User: A glutamate in a loop of my target, a CENP-V/GFA domain-containing protein from Oomycota, sits beside a largely hydrophobic patch. What does a nanobody need to bind there?

Target: MDKTVVSHSGACHCKRVKFEFDAEGDLVAFDCNCSICAMKRNIHTIVPKTAFRLLEGEDVLTTYTFNTHIAKHKFCSVCGVATRFIARINPEAVGITIACIAPGTLNNVVVQTYDGRNLLSTVS

Starting nanobody: QVQLQESGGGLEQAGDSLRLSCAASGLTISRYDMGWFRQAPGKEREFVAYISYSGKRTYYTNSVKGRFTISRDNAKNTVYLQMNSLKPEDTAVYYCARSLTYLFTPEENLYDYWGQGTQVTVSS

In silico complex, binder last:
Amino acid sequence: MDKTVVSHSGACHCKRVKFEFDAEGDLVAFDCNCSICAMKRNIHTIVPKTAFRLLEGEDVLTTYTFNTHIAKHKFCSVCGVATRFIARINPEAVGITIACIAPGTLNNVVVQTYDGRNLLSTVS
Amino acid sequence: QVQLQESGGGLEQAGDSLRLSCAASGLTISRYDMGWFRQAPGKEREFVAYISYSGKRTYYTNSVKGRFTISRDNAKNTVYLQMNSLKPEDTAVYYCARSLTYLFTPEENLYDYWGQGTQVTVSS
Repeated sequence: MDKTVVSHSGACHCKRVKFEFDAEGDLVAFDCNCSICAMKRNIHTIVPKTAFRLLEGEDVLTTYTFNTHIAKHKFCSVCGVATRFIARINPEAVGITIACIAPGTLNNVVVQTYDGRNLLSTVS
Repeated sequence: QVQLQESGGGLEQAGDSLRLSCAASGLTISRYDMGWFRQAPGKEREFVAYISYSGKRTYYTNSVKGRFTISRDNAKNTVYLQMNSLKPEDTAVYYCARSLTYLFTPEENLYDYWGQGTQVTVSS
């Protein structure tokens, strides 16, 4: 049967940015080795955009883009915490910083390695 | 029971075409990214093709690029692999699988449900 979906909440450190997203209570998270993720120590879970909702803080979010400007990394301009990103390889999905998720709905988080550096070198 | 079931395999001549289907029962695949893998005798299972849940993004291993097309019909809860210009090296058991993530991955450990496979044999 399909996995049980719950509504998770999260925020940046100063709480100006607040969001919700729908996913299981058991999350799979990814530790990507691409340069931006490595520098940010960006352990994240991935959901479809339709499962994500920004509740507050659009006015304080800064978006960082680079290279092709398809990937979009969003952080709070006040506290500096990166809360989410849009990955270049799938703009229909949202990556959510695990450390920003309120713990009350989390049953378990399993971290998997994701090889973002070599991703497109073997496929098209 | 939850099941992915591949069908459409068979014996073909080099240069022929074949269409594989992957239907899900007891499991919704329309909200998930999906992949095709194959395993030739005596070899490890290898990535073939990937499709995002919306169908808008696809990825292929280099040896099938231009010859194979992955597609999906979410209303029928089904994923397809159109295999054109078949070669003897395409001989393998073909598996469909449901991704744990919404980012492209060729790594089989990031897929949580697998079909039982369908045999494709291509003679010269």

Reply: The structures and binding effects I describe are inferred by computation, not observed. The binder's CDR2 meets that glutamate, target Glu92, while CDR3 covers target Phe30, Ile46, Ile89 and Tyr114. CDR1 reaches target Asp2, and the framework lies along the target's C-terminal tail. Each step edits the incumbent, the best design so far.

User: Would Arg31→Tyr in CDR1 be expected to raise or lower binding?

Reply: Neither; predicted binding stays about the same, and the incumbent stands. Arginine's salt bridge to target Asp2 gives way to a glancing contact with target Pro48. Binder Thr28 and Asn62 lose hydrogen bonds, but binder Tyr53 gains one to the target's Glu92 backbone, which may compensate.

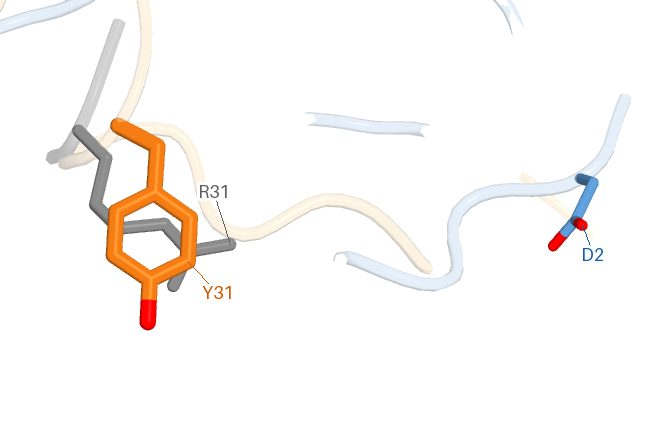
Arg31→Tyr near target Asp2, with the old side chain gray, the new one orange and the target blue. In every panel, a dashed line is a polar contact in that particular model; only those that persist from model to model count as bonds in the text.

User: Is the variant with Asp33→Asn, Arg57→Ser and Tyr102→Arg predicted to be the better binder?

Reply: No, predicted far worse, and it is dropped. In the incumbent, Asp33 grazes target Asn90, Arg57 rests on target Pro91, and Tyr102 covers target Ile46, Val47 and Pro48. The variant cannot be placed reliably. A charge on that hydrophobic surface is a plausible cause, but the edits are not separated.

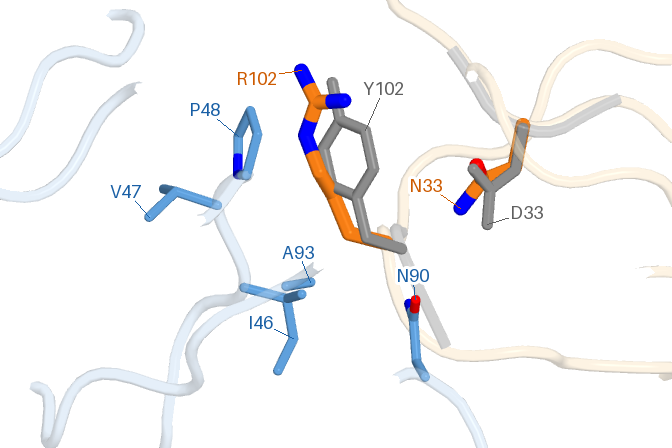
Tyr102→Arg and Asp33→Asn, with target Ile46, Val47, Pro48 and Asn90.

User: Is the interaction likely to be reinforced by Tyr53→Phe, Leu103→Gly and Leu110→Val?

Reply: No, it is predicted to be severely undermined, so the incumbent stays. Its Tyr53 lies against target Pro48, its Leu103 against target Ile46, Ile89 and Tyr114, and its Leu110 against target Phe30 and Gln112. No dependable bound arrangement emerges afterward. Shrinking both CDR3 leucines probably strips away hydrophobic packing, though no single edit can be blamed.

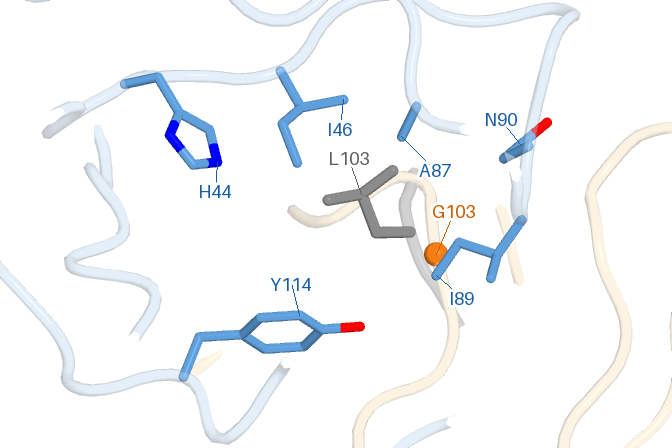
Leu103→Gly among target Ile46, Ile89 and Tyr114.

User: Is Ser52→Thr in CDR2 predicted to raise, lower or preserve binding?

Reply: It raises predicted binding and is carried forward. Serine skims target Glu92, while threonine also skims target Asn90. Next door, binder Tyr53 now packs against target Glu92 and hydrogen-bonds to its backbone, although binder Lys56 loses its salt bridge there. The branched threonine may help by settling the loop.

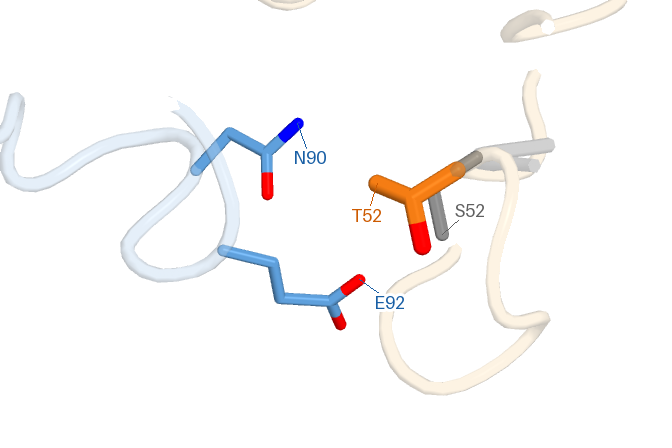
Ser52→Thr beside target Asn90 and Glu92.

User: What affinity change is expected for Tyr53→Trp?

Reply: None to speak of is expected, so tyrosine stays. Tryptophan keeps the contact with target Pro48 but gives up the packing and backbone hydrogen bond at target Glu92. The salt bridge from binder Lys56 returns and binder Leu103 reaches target Ala87, perhaps evening the trade.

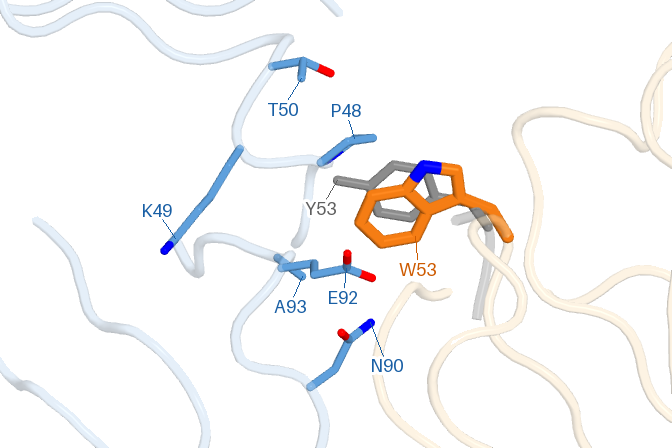
Tyr53→Trp near target Pro48 and Glu92.

User: Relative to the incumbent, would Thr58→Pro be expected to raise or lower binding?

Reply: Neither; it is predicted to leave binding about the same, and it is not kept. Either residue at this CDR2 position only brushes target Ser124. Binder Lys56 regains its salt bridge to target Glu92, without evident benefit.

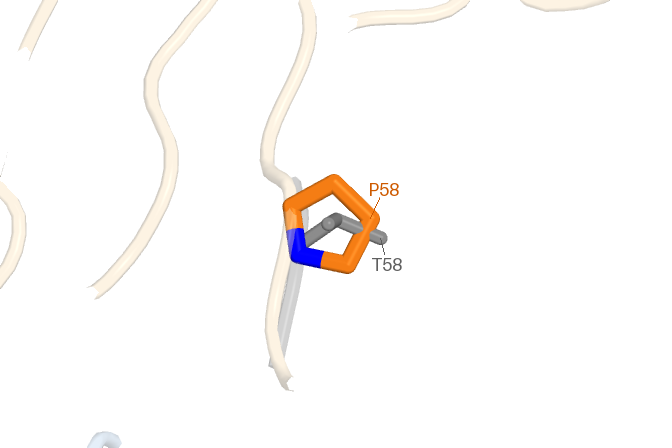
Thr58→Pro, with no target residue close enough to draw.

User: Is the Asn109→Pro variant predicted to bind better?

Reply: No, predicted comparable, so the incumbent holds. This CDR3 asparagine hardly reaches target Gln112, and proline makes no lasting target contact, so there is probably little to lose.

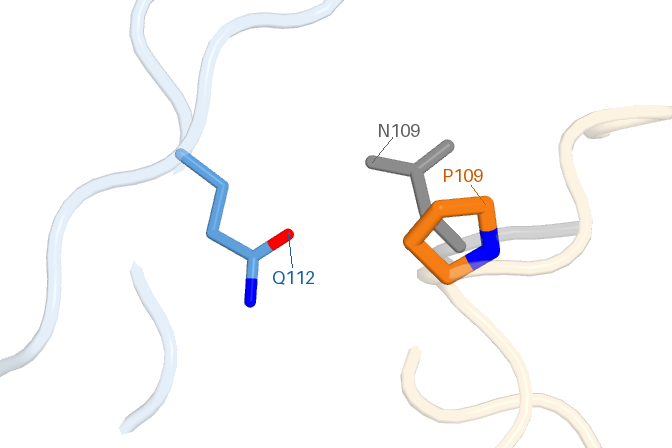
Asn109→Pro near target Gln112.

User: Is Phe104→Ile in CDR3 likely to reinforce the interaction?

Reply: No, the modelled interaction is left much as it is, and phenylalanine remains. Both residues make a backbone hydrogen bond to target Tyr114 and lean on target Leu119. Isoleucine trades target Val123 for target Ile89, while binder Pro106 picks up the vacated contact. Another sizeable hydrophobic side chain seems able to serve here.

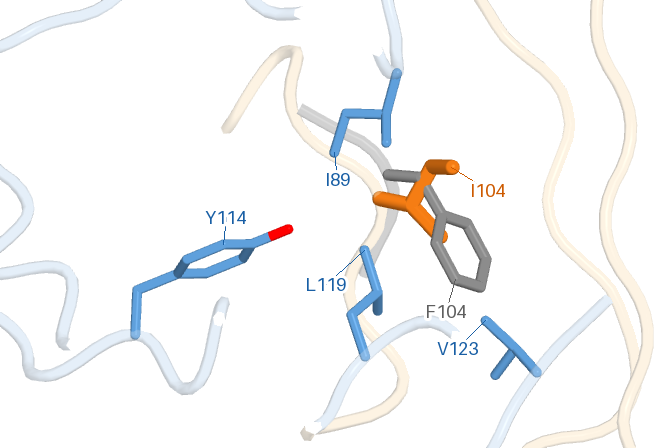
Phe104→Ile among target Ile89, Tyr114, Leu119 and Val123.

User: Tell me whether Asp33→Tyr is expected to raise, lower or preserve binding.

Reply: It is predicted to preserve it, leaving the incumbent in place. Tyrosine hydrogen-bonds to target Asn90 as the incumbent's aspartate does, suggesting that this CDR1 contact needs no charge. Binder Leu103 meanwhile exchanges target Ile89 for target Phe30.

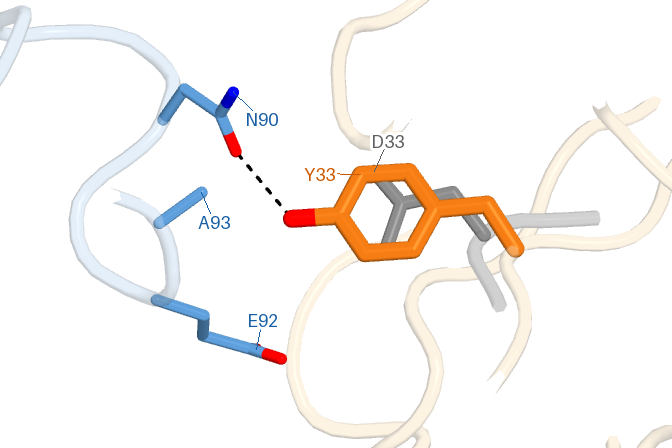
Asp33→Tyr with target Asn90, Glu92 and Ala93.

User: What is the expected affinity change for Lys56→Ser, Thr58→Pro and Tyr102→Trp together?

Reply: A predicted increase, and all three join the incumbent. Binder Ser56 hydrogen-bonds to target Glu92, which the lysine scarcely reaches, while position 58 still only brushes target Ser124. Binder Trp102 loses target Ala93 but keeps tyrosine's packing on target Ile46, Val47 and Pro48 and its backbone hydrogen bond to target Asn90. Binder Leu103 gains target Phe30, and binder Pro106 gains target Leu119. Proline alone looks neutral, so the short hydrogen-bond donor, the broader ring or the combination may be responsible.

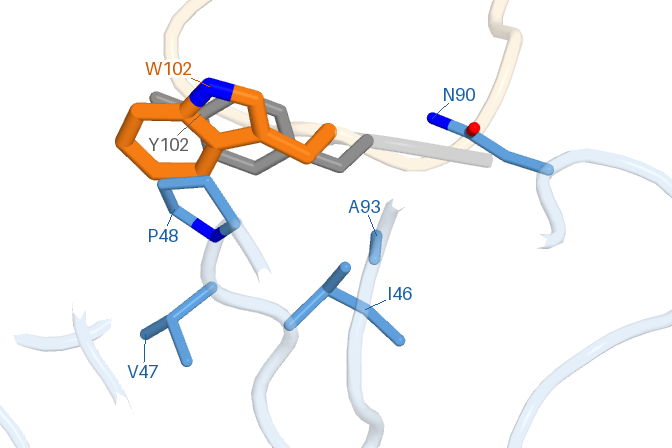
Tyr102→Trp against target Ile46, Val47, Pro48 and Asn90.

User: Would Thr28→Val be expected to raise or lower binding?

Reply: Neither, most likely, so threonine stays. Its backbone hydrogen bond with target Asp2 fades to a faint contact with valine, suggesting that this CDR1 link contributes little.

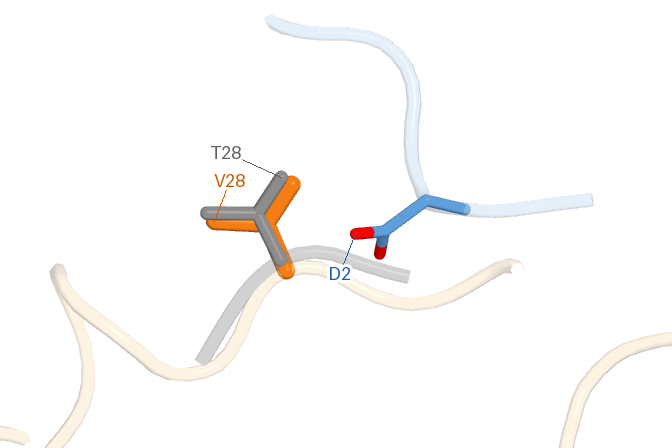
Thr28→Val beside target Asp2.

User: Is the Thr101→Asn variant predicted to be the better binder here?

Reply: No, predicted far worse, and it is discarded. Both residues sit against target Phe30, so the contacts do not explain the drop. Possibly the more polar amide suits that ring poorly, or threonine's branching supports the shape of CDR3.

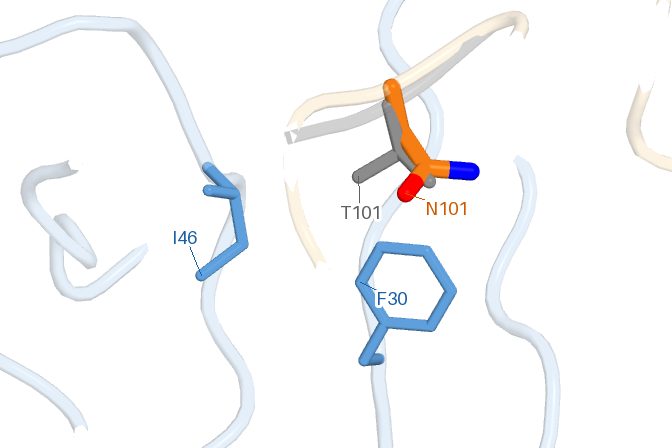
Thr101→Asn near target Phe30 and Ile46.

User: Is the interaction likely to be reinforced by Phe104→Arg?

Reply: No, it is expected to be greatly undermined, so phenylalanine is retained. Arginine reaches target Ile89 but loses the backbone hydrogen bond to target Tyr114 and the packing on target Leu119 and Val123. Binder Phe47 and Tyr59 also lose contacts. Since isoleucine is tolerated, the trouble is probably a charge in hydrophobic surroundings, more than the missing ring.

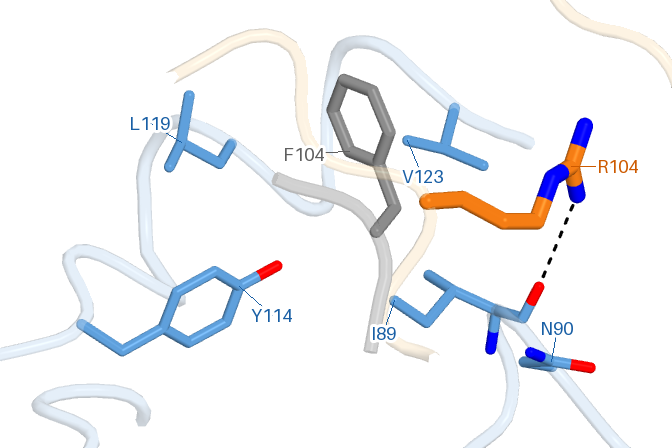
Phe104→Arg among target Ile89, Tyr114, Leu119 and Val123.

User: Is Pro58→His predicted to raise, lower or preserve binding?

Reply: It raises computed binding and enters the incumbent. Histidine, like proline, merely grazes target Ser124, so direct contact offers no explanation. Binder Tyr59 shifts its packing from target Ile89 to Val123, and binder Arg98 is no longer near the like-charged target Lys3. The benefit may therefore be indirect.

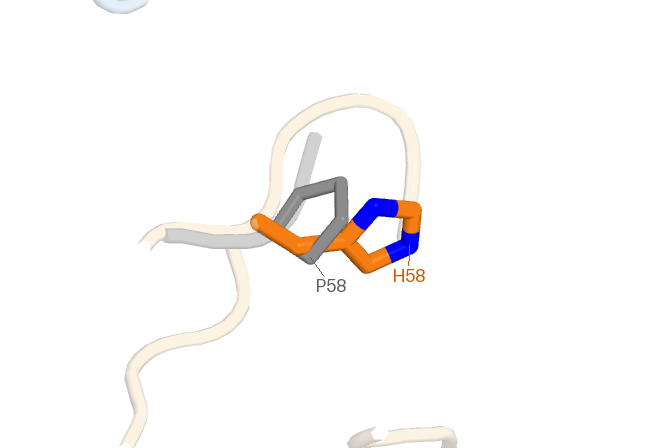
Pro58→His, with no target residue near enough to show.

User: What affinity change is expected for Leu103→Phe?

Reply: A predicted decrease, so leucine stays. The ring keeps leucine's contacts with target Phe30, Ile46, Ile89 and Tyr114 and adds Ala87. Binder Tyr59 shifts back from target Val123 to Ile89, and binder Asp112 stops packing against target Lys3. The added bulk may crowd a pocket that leucine already fills.

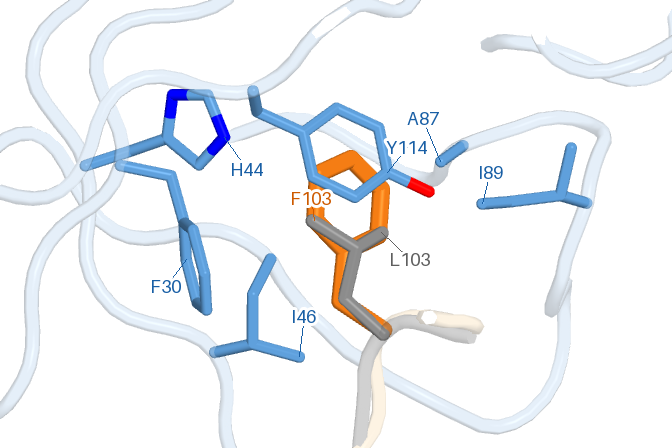
Leu103→Phe among target Phe30, Ile46, Ala87, Ile89 and Tyr114.

User: Which design comes out best overall?

Reply: The one carrying Ser52→Thr, Lys56→Ser, Thr58→His (by way of proline) and Tyr102→Trp. It is predicted to bind far better than the start, with a confidently modelled interface.

Final nanobody: QVQLQESGGGLEQAGDSLRLSCAASGLTISRYDMGWFRQAPGKEREFVAYITYSGSRHYYTNSVKGRFTISRDNAKNTVYLQMNSLKPEDTAVYYCARSLTWLFTPEENLYDYWGQGTQVTVSS

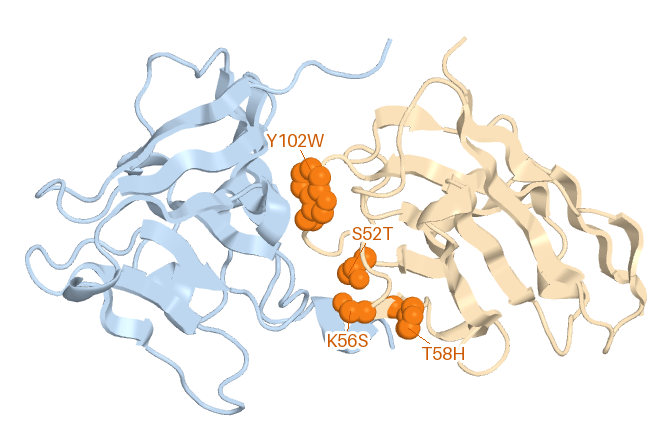
The final complex, with the target pale blue, the binder pale orange and the side chains that differ from the start as orange spheres.

User: So what does this target want from a binder?

Reply: The predictions favor a closely fitted, uncharged stretch of CDR3: threonine at 101 against target Phe30, an aromatic at 102 over target Ile46 to Pro48, leucine at 103 among target Ile46, Ile89 and Tyr114, and phenylalanine or isoleucine at 104 by target Leu119.

In CDR2, they favor threonine at 52 and histidine at 58, with binder Tyr53, Ser54 and Ser56 hydrogen-bonding to target Glu92; a salt bridge there appears dispensable. Binder positions 28, 31, 33 and 109 tolerate the single edits tried, without gain.

They argue against arginine at binder position 104, asparagine at 101 and phenylalanine at 103. Arginine at 102 and glycine at 103 are also suspect, though each appears only alongside other edits.